# Nanobody variants against ribonuclease VapC

Target, ribonuclease VapC from the Terrabacteria group: MKFLVDTSVLVDHLRGDARATKLLSELFRSDEVIGSVMSRTEIRAGMRAAEKRGTERLLNTLTWIPVDVEIADRAGELARRYRTSHPSLDTVDYVIAATVVVNEVAFYTRNVKHFPMIKGLRDAYSTSV

Starting nanobody, numbered sequentially: QVQLVESGGGSVQAGGSLRLSCAASGNIRNIKVMGWFRQAPGKEREGVAALYTDDGSTYYADSVKGRFTVSLDNAKNTVYLQMNSLKPEDTALYYCAAIEVYLSPGEFNARSFVYWGQGTQVTVSA

Predicted complex (target, then binder):
Amino acid sequence: MKFLVDTSVLVDHLRGDARATKLLSELFRSDEVIGSVMSRTEIRAGMRAAEKRGTERLLNTLTWIPVDVEIADRAGELARRYRTSHPSLDTVDYVIAATVVVNEVAFYTRNVKHFPMIKGLRDAYSTSV
Amino acid sequence: QVQLVESGGGSVQAGGSLRLSCAASGNIRNIKVMGWFRQAPGKEREGVAALYTDDGSTYYADSVKGRFTVSLDNAKNTVYLQMNSLKPEDTALYYCAAIEVYLSPGEFNARSFVYWGQGTQVTVSA
Repeated sequence: MKFLVDTSVLVDHLRGDARATKLLSELFRSDEVIGSVMSRTEIRAGMRAAEKRGTERLLNTLTWIPVDVEIADRAGELARRYRTSHPSLDTVDYVIAATVVVNEVAFYTRNVKHFPMIKGLRDAYSTSV
Repeated sequence: QVQLVESGGGSVQAGGSLRLSCAASGNIRNIKVMGWFRQAPGKEREGVAALYTDDGSTYYADSVKGRFTVSLDNAKNTVYLQMNSLKPEDTALYYCAAIEVYLSPGEFNARSFVYWGQGTQVTVSA
């Protein structure tokens, strides 16, 4: 089974959080690690010049899922369902969630409250691989 | 799993040289960083040197720069630590370590590594 990690886990790793680093190592050992291109966008937007080489190394090890029409449509459906009850969620959250659902992958995030549409989700570091 | 076996430790007088070896075996295809750590009695394990497998770039702790060299022999799956101009303060148990994800610049600490060897002793007498 492939593993999708979101921006929160990737950024924690880039900032030297050993829990994120250990998780990513375990996932890379087991199977392919994937991300949404939206997370790639967020990481590049927040990258400082001094972080460029380390960031490029990390990004080059993942497989990146584009936002195609199926994912875009599913994200729109999720947004209509959740925007009243969860007004703080944004398009990136919905696109990531849609990517998880459409591709039927395991999902790892620190931001559990951003993903109410994914049931049974626990903090990435409280779950063993 | 990945297995790491160190060798090459021993006793040497100050100013001398030693070469440590770390043979890696098992599922090593995905290893992204290999490095050396050391632990003196009563101290925390500290990073010494690391090698990044994508381009062969290296990292060295300030205390060993210019004296130690890390290298990799891909044909033998063996990483080396060449230690020159040894000082009594280099006395420690030396560990090889490895991990399947690239580490952030400057985040070379023991908590970030998954695979460890059992260690080889280096003793430098005055």

All structures and effects on binding were computed, and none has been tested experimentally.

## CDR3 and CDR2 along the target's helices

The predicted affinity conferred by p.Glu100Leu trailed that of the parent, the best design so far. In CDR3, Glu100 had formed a salt bridge with target Arg29 and a hydrogen bond to target Ser25. Leucine's side chain can do neither, a plausible cause, although this variant could not be placed reliably on the target.

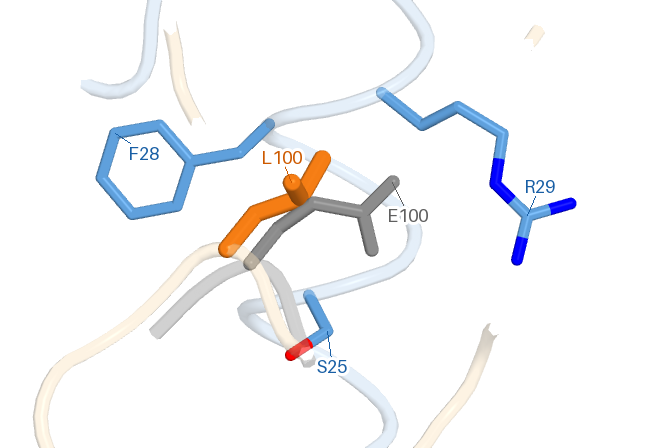
Binder p.Glu100Leu near target Ser25, Phe28 and Arg29, with the old side chain gray, the new one orange and the target blue. Throughout, dashed lines are the polar contacts of just the one model drawn; the text goes by what most predictions agree on, which may be fewer bonds.

In the model, p.Ser112Val seemed to leave affinity about where it was. Ser112 in CDR3 only grazed target Thr21, whereas valine packed against target Ala18 and Thr21. Extra nonpolar contact was apparently not enough.

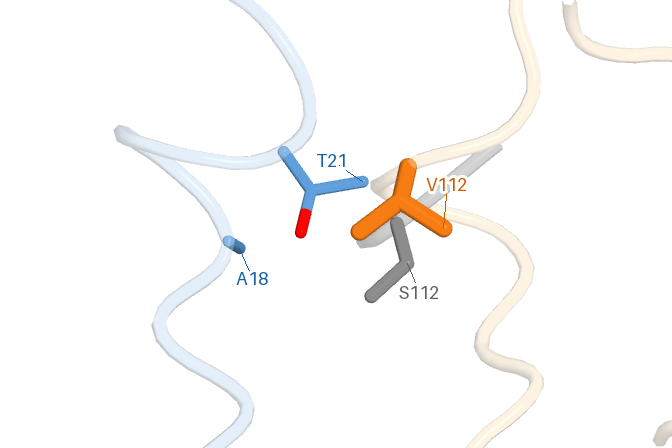
Binder p.Ser112Val beside target Ala18 and Thr21.

With p.Ser57Asp in CDR2, the predicted interaction was essentially unaffected. A hydrogen bond to target Arg57 gave way to salt bridges with target Arg53 and Arg57. Binder Asp54 and Asp55 already served these arginines, so a third acid may have been redundant.

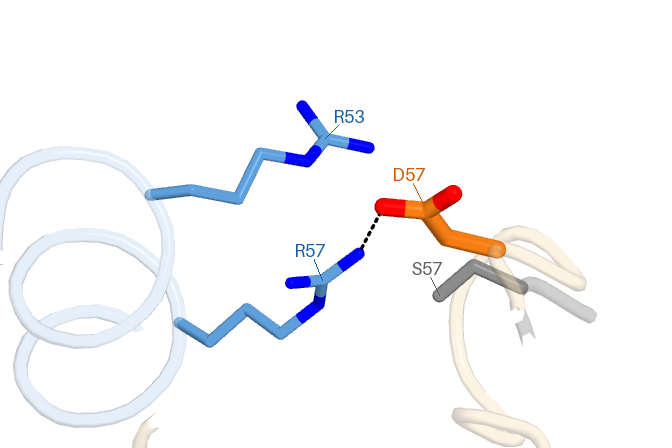
Binder p.Ser57Asp beside target Arg53 and Arg57.

Following p.Glu100Leu and p.Glu107Tyr together, the nanobody was predicted to bind more weakly. Glu107 in CDR3 had rested against target Gly16, but no trustworthy pose showed where tyrosine went. Losing Glu100, already costly alone, could have accounted for the decline.

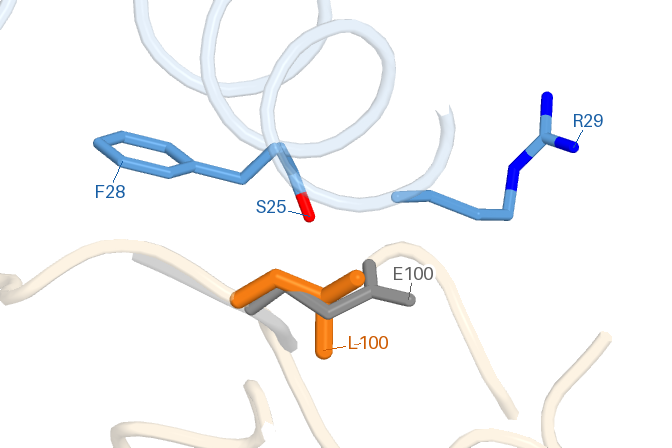
Binder p.Glu100Leu near target Ser25, Phe28 and Arg29.

What p.Pro105Ile and p.Ser112Asn produced in CDR3 was nearly unaltered predicted binding. Position 105 exchanged a faint contact with target Gly54 for one with target Arg57, while Asn112 merely brushed target Gly16, Ala18 and Thr21. Neither gained a firm hold.

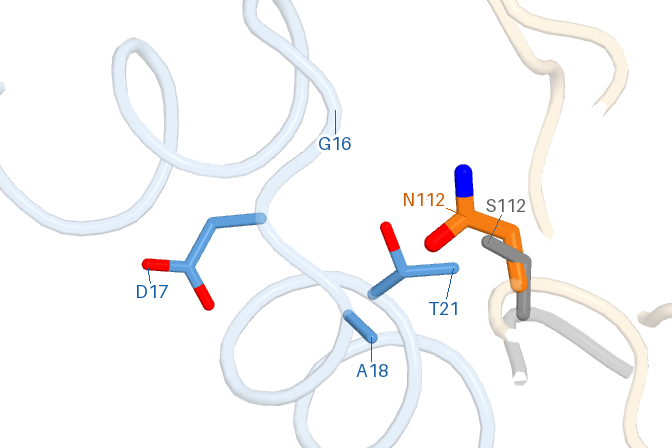
Binder p.Ser112Asn beside target Gly16, Asp17, Ala18 and Thr21.

The computed affinity with p.Asp55Glu and p.Glu107Tyr fell below the parent's. Asp55 in CDR2 had bridged target Arg53 and Arg57, and glutamate carries the same charge one carbon farther out. That might have spoiled the geometry, but the pose was uncertain and neither mutation was isolated here.

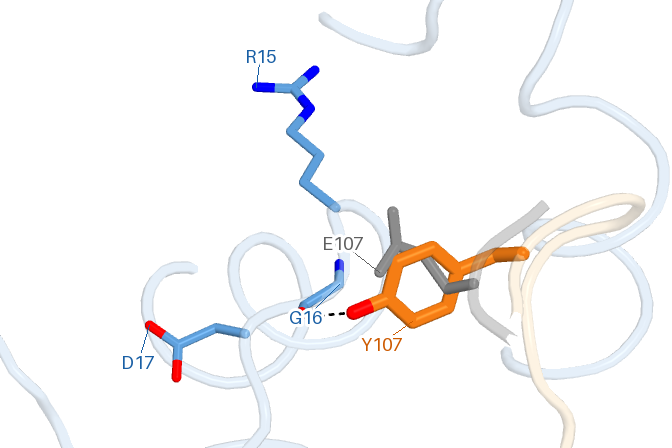
Binder p.Glu107Tyr near target Arg15, Gly16 and Asp17.

## CDR3 near target residues 14 to 22

The CDR3 mutation p.Arg111Ala appeared to raise predicted affinity, and this variant became the parent. Arginine had only skimmed target Ala18; alanine skimmed target Ala18 and Lys22, so contacts explained little. Removing a positive charge near a basic surface may have helped.

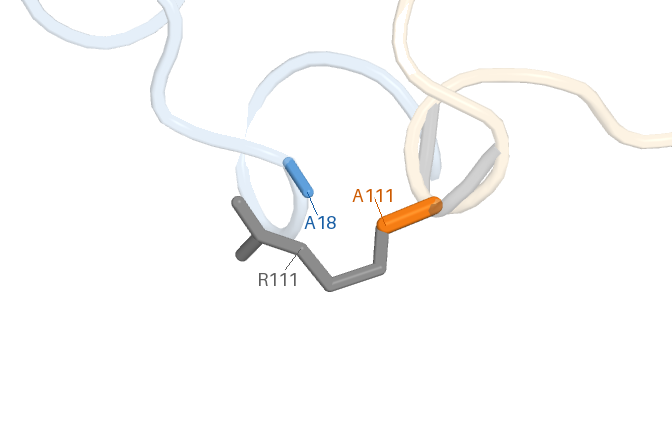
Binder p.Arg111Ala beside target Ala18.

Under p.Glu107Tyr alone, the modelled interaction was about unchanged, so the parent stayed. The ring extended packing from target Gly16 to Leu14 and Arg15. Elsewhere, binder Asp54 gained a salt bridge with target Arg53, while binder Asn30 lost its hydrogen bond to the target's Phe28 backbone. Tyrosine was evidently tolerated, pointing suspicion at its partners in the earlier pairs.

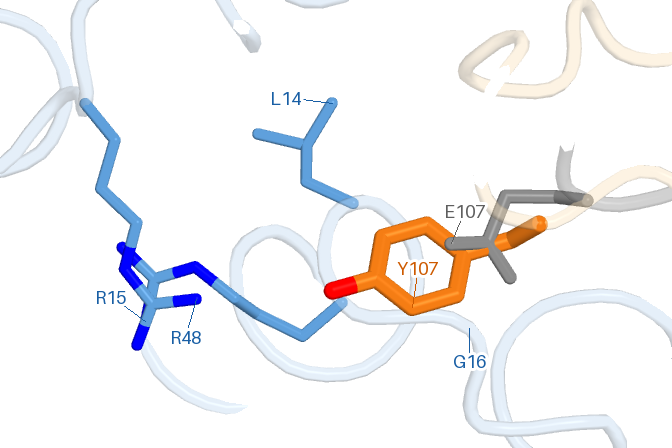
Binder p.Glu107Tyr beside target Leu14, Arg15, Gly16 and Arg48.

## The three CDRs and the helical face

Following p.Asn27Gln and p.Val101Ser, predicted binding was much weaker, with no dependable pose. Asn27 in CDR1 had hardly reached target Arg29, whereas Val101 in CDR3 had nestled against target His13, Leu24 and Phe28. A small polar serine would suit that hydrophobic patch poorly, making it the likelier, though unproven, culprit.

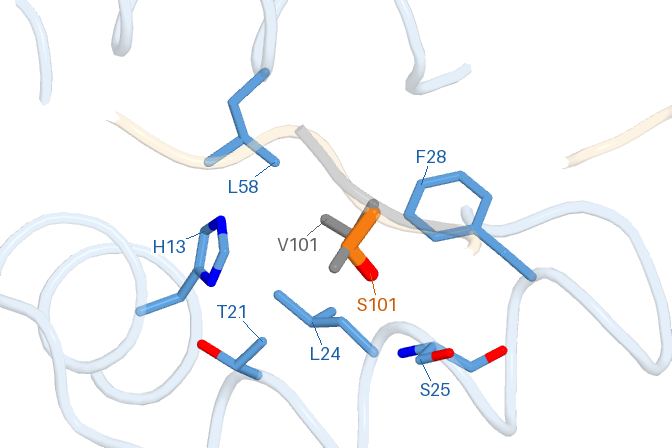
Binder p.Val101Ser, overlaid on the parent's pose, near target His13, Leu24, Ser25 and Phe28.

What p.Asp54Glu and p.Ala111Thr produced was far weaker computed binding, again without a credible pose. Asp54 in CDR2 had both packed against target Arg57 and paired with its charge; Ala111 had been peripheral. A longer acid may have fitted badly, but threonine's contribution could not be separated.

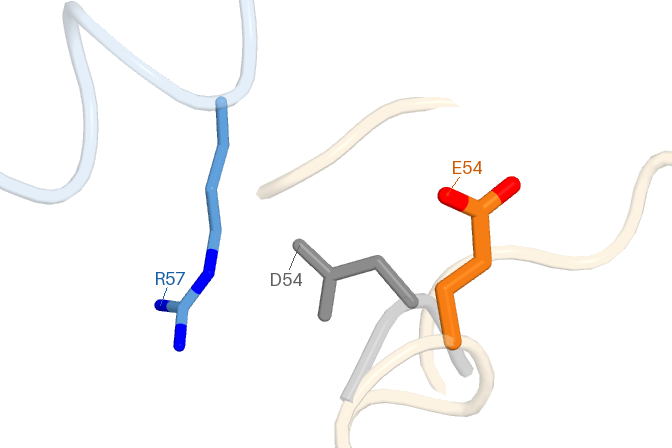
Binder p.Asp54Glu near target Arg57.

The predicted affinity conferred by p.Asp55Gly and p.Phe113Leu lay far below the parent's, and the binding geometry was unresolved. Glycine removed an acid paired with target Arg57. Phe113 in CDR3 had scarcely touched target Lys22, but might have supported its own loop, so either mutation could have mattered.

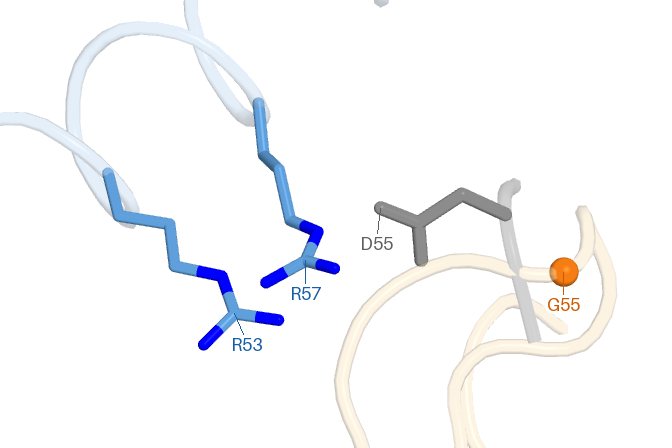
Binder p.Asp55Gly, overlaid on the parent's pose, near target Arg53 and Arg57.

In CDR1, p.Asn30Lys seemed to leave predicted affinity roughly level. Both residues hydrogen-bonded to the backbone of target Phe28, so the contact was simply preserved.

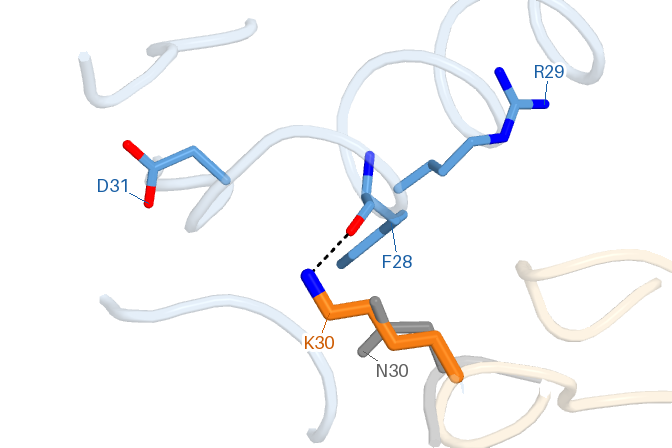
Binder p.Asn30Lys beside target Phe28, Arg29 and Asp31.

## CDR3 from target His13 to Arg29 and Glu51

With p.Ser112Gln, the modelled interaction was favoured, and the mutation was carried forward. Where serine had grazed target Thr21, glutamine hydrogen-bonded to it and packed against target Gly16, Ala18 and Thr21. Binder Asn109 gained a hydrogen bond to the target's Gly16 backbone and binder Pro105 packed against target Gly54, although binder Asn30 lost its bond. Glutamine seemingly combined reach with a polar tip, which neither valine nor the shorter asparagine had managed.

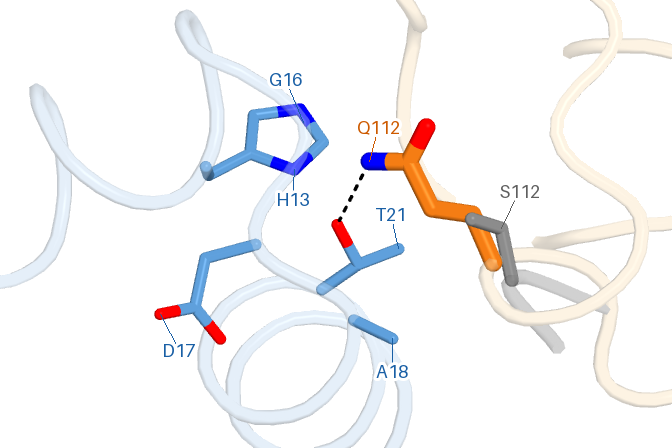
Binder p.Ser112Gln beside target His13, Gly16, Ala18 and Thr21.

Following p.Ser104Ile and p.Gln112His, the nanobody was expected to bind more weakly. In CDR3, isoleucine replaced Ser104's hydrogen bond to the target's Leu14 backbone with packing alone. Histidine bonded to the target's Gly16 backbone instead of Thr21, and binder Asn109 lost its own bond to that glycine. Disrupted hydrogen bonding at either site could have been responsible.

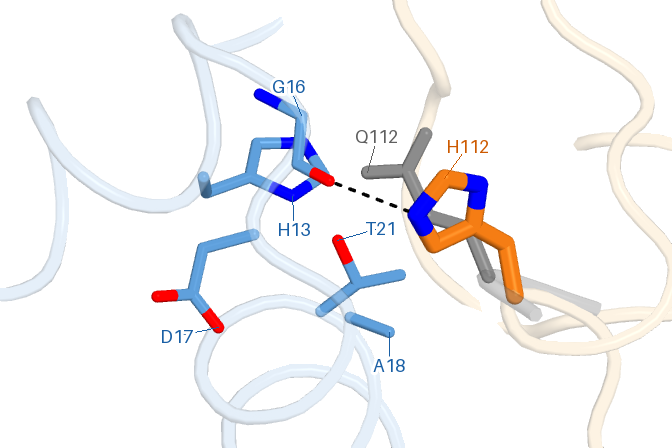
Binder p.Gln112His beside target His13, Gly16, Ala18 and Thr21.

What p.Glu100Leu and p.Ser104Asn produced was weaker predicted binding. Asn104 kept the bond to target Leu14. Leu100 packed against target Ser25, Phe28 and Arg29 and bonded to Ser25 through its backbone, but the salt bridge vanished, as did hydrogen bonds from binder Tyr115 to target Arg29 and binder Asn109 to target Gly16. Packing apparently could not replace the charge pair.

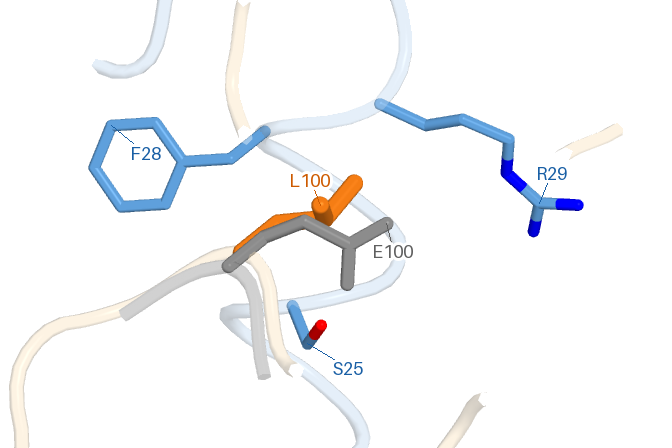
Binder p.Glu100Leu beside target Ser25, Phe28 and Arg29.

The predicted affinity conferred by p.Ser104Asn and p.Glu107Tyr greatly exceeded the parent's, and both were retained. Asn104 held the bond to target Leu14 and also packed against target Glu51. Glu107 had lacked any steady contact in this parent, but tyrosine lay against target Arg15 and hydrogen-bonded to Glu51.

Binder Tyr52 also gained a bond to the target's Gly54 backbone, and binder Val101 and Tyr102 added packing, while binder Ser57, Glu100 and Pro105 each gave up a contact. The two mutations may have cooperated around Glu51, but neither was tried alone on this parent, so the credit belonged to the pair.

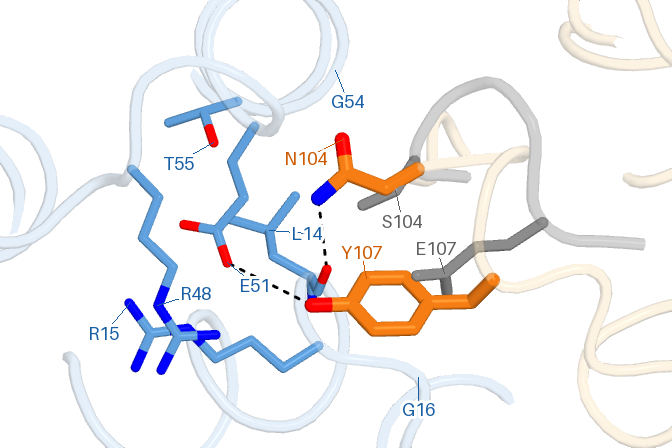
Binder p.Ser104Asn and p.Glu107Tyr beside target Leu14, Arg15, Arg48 and Glu51.

On this new parent, p.Glu100Leu appeared to leave predicted affinity far lower. The salt bridge with target Arg29 became mere packing. Binder Tyr52 and Tyr102 lost their new contacts, and binder Gln112 lost a bond to the target's His13 backbone, despite gains at binder Ser57 and Ile99. The charge pair may therefore have helped position the wider interface.

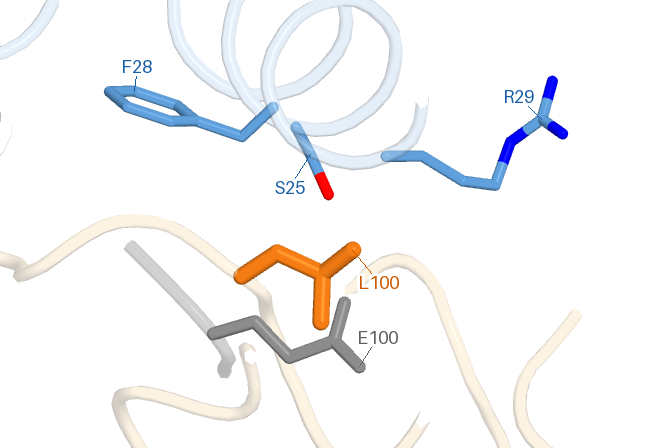
Binder p.Glu100Leu beside target Ser25, Phe28 and Arg29.

## What the predictions favor

The best design carried p.Ser104Asn, p.Glu107Tyr, p.Arg111Ala and p.Ser112Gln. It had a confidently modelled interface and was predicted to bind far better than the starting nanobody.

Final sequence: QVQLVESGGGSVQAGGSLRLSCAASGNIRNIKVMGWFRQAPGKEREGVAALYTDDGSTYYADSVKGRFTVSLDNAKNTVYLQMNSLKPEDTALYYCAAIEVYLNPGYFNAAQFVYWGQGTQVTVSA

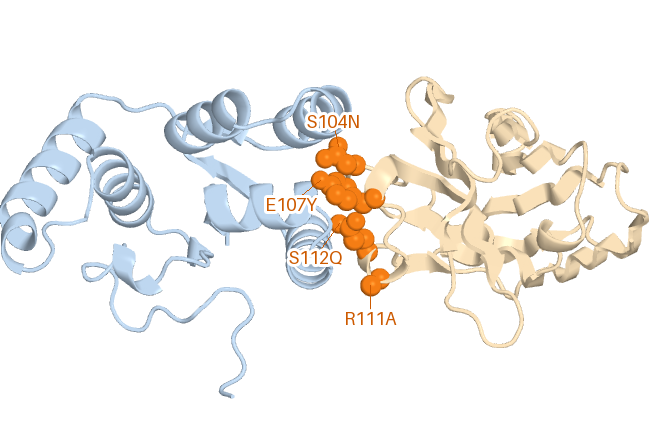
The final complex, with the target pale blue, the binder pale orange and side chains differing from the start as orange spheres.

The predictions favored acids facing the target's arginines: binder Glu100 for Arg29, and binder Asp54 and Asp55 for Arg57. Between them, hydrophobic binder Val101 covered target His13, Leu24 and Phe28, while the binder's aromatic Tyr52 and Tyr102 lay against target Arg57.

Around the target's Gly16 loop, they favored side chains that both packed and hydrogen-bonded: binder Gln112 at target Thr21, and the binder's Asn104 and Tyr107 together at target Leu14, Arg15 and Glu51. Binder position 111 did better with small, neutral alanine than with arginine.

The clearest thing to avoid was trading the binder's Glu100 charge for leucine. Lengthening either CDR2 aspartate, removing Asp55, making Val101 polar or disturbing the hydrogen bonds at binder positions 104 and 112 also looked risky, though that evidence came only from paired mutations.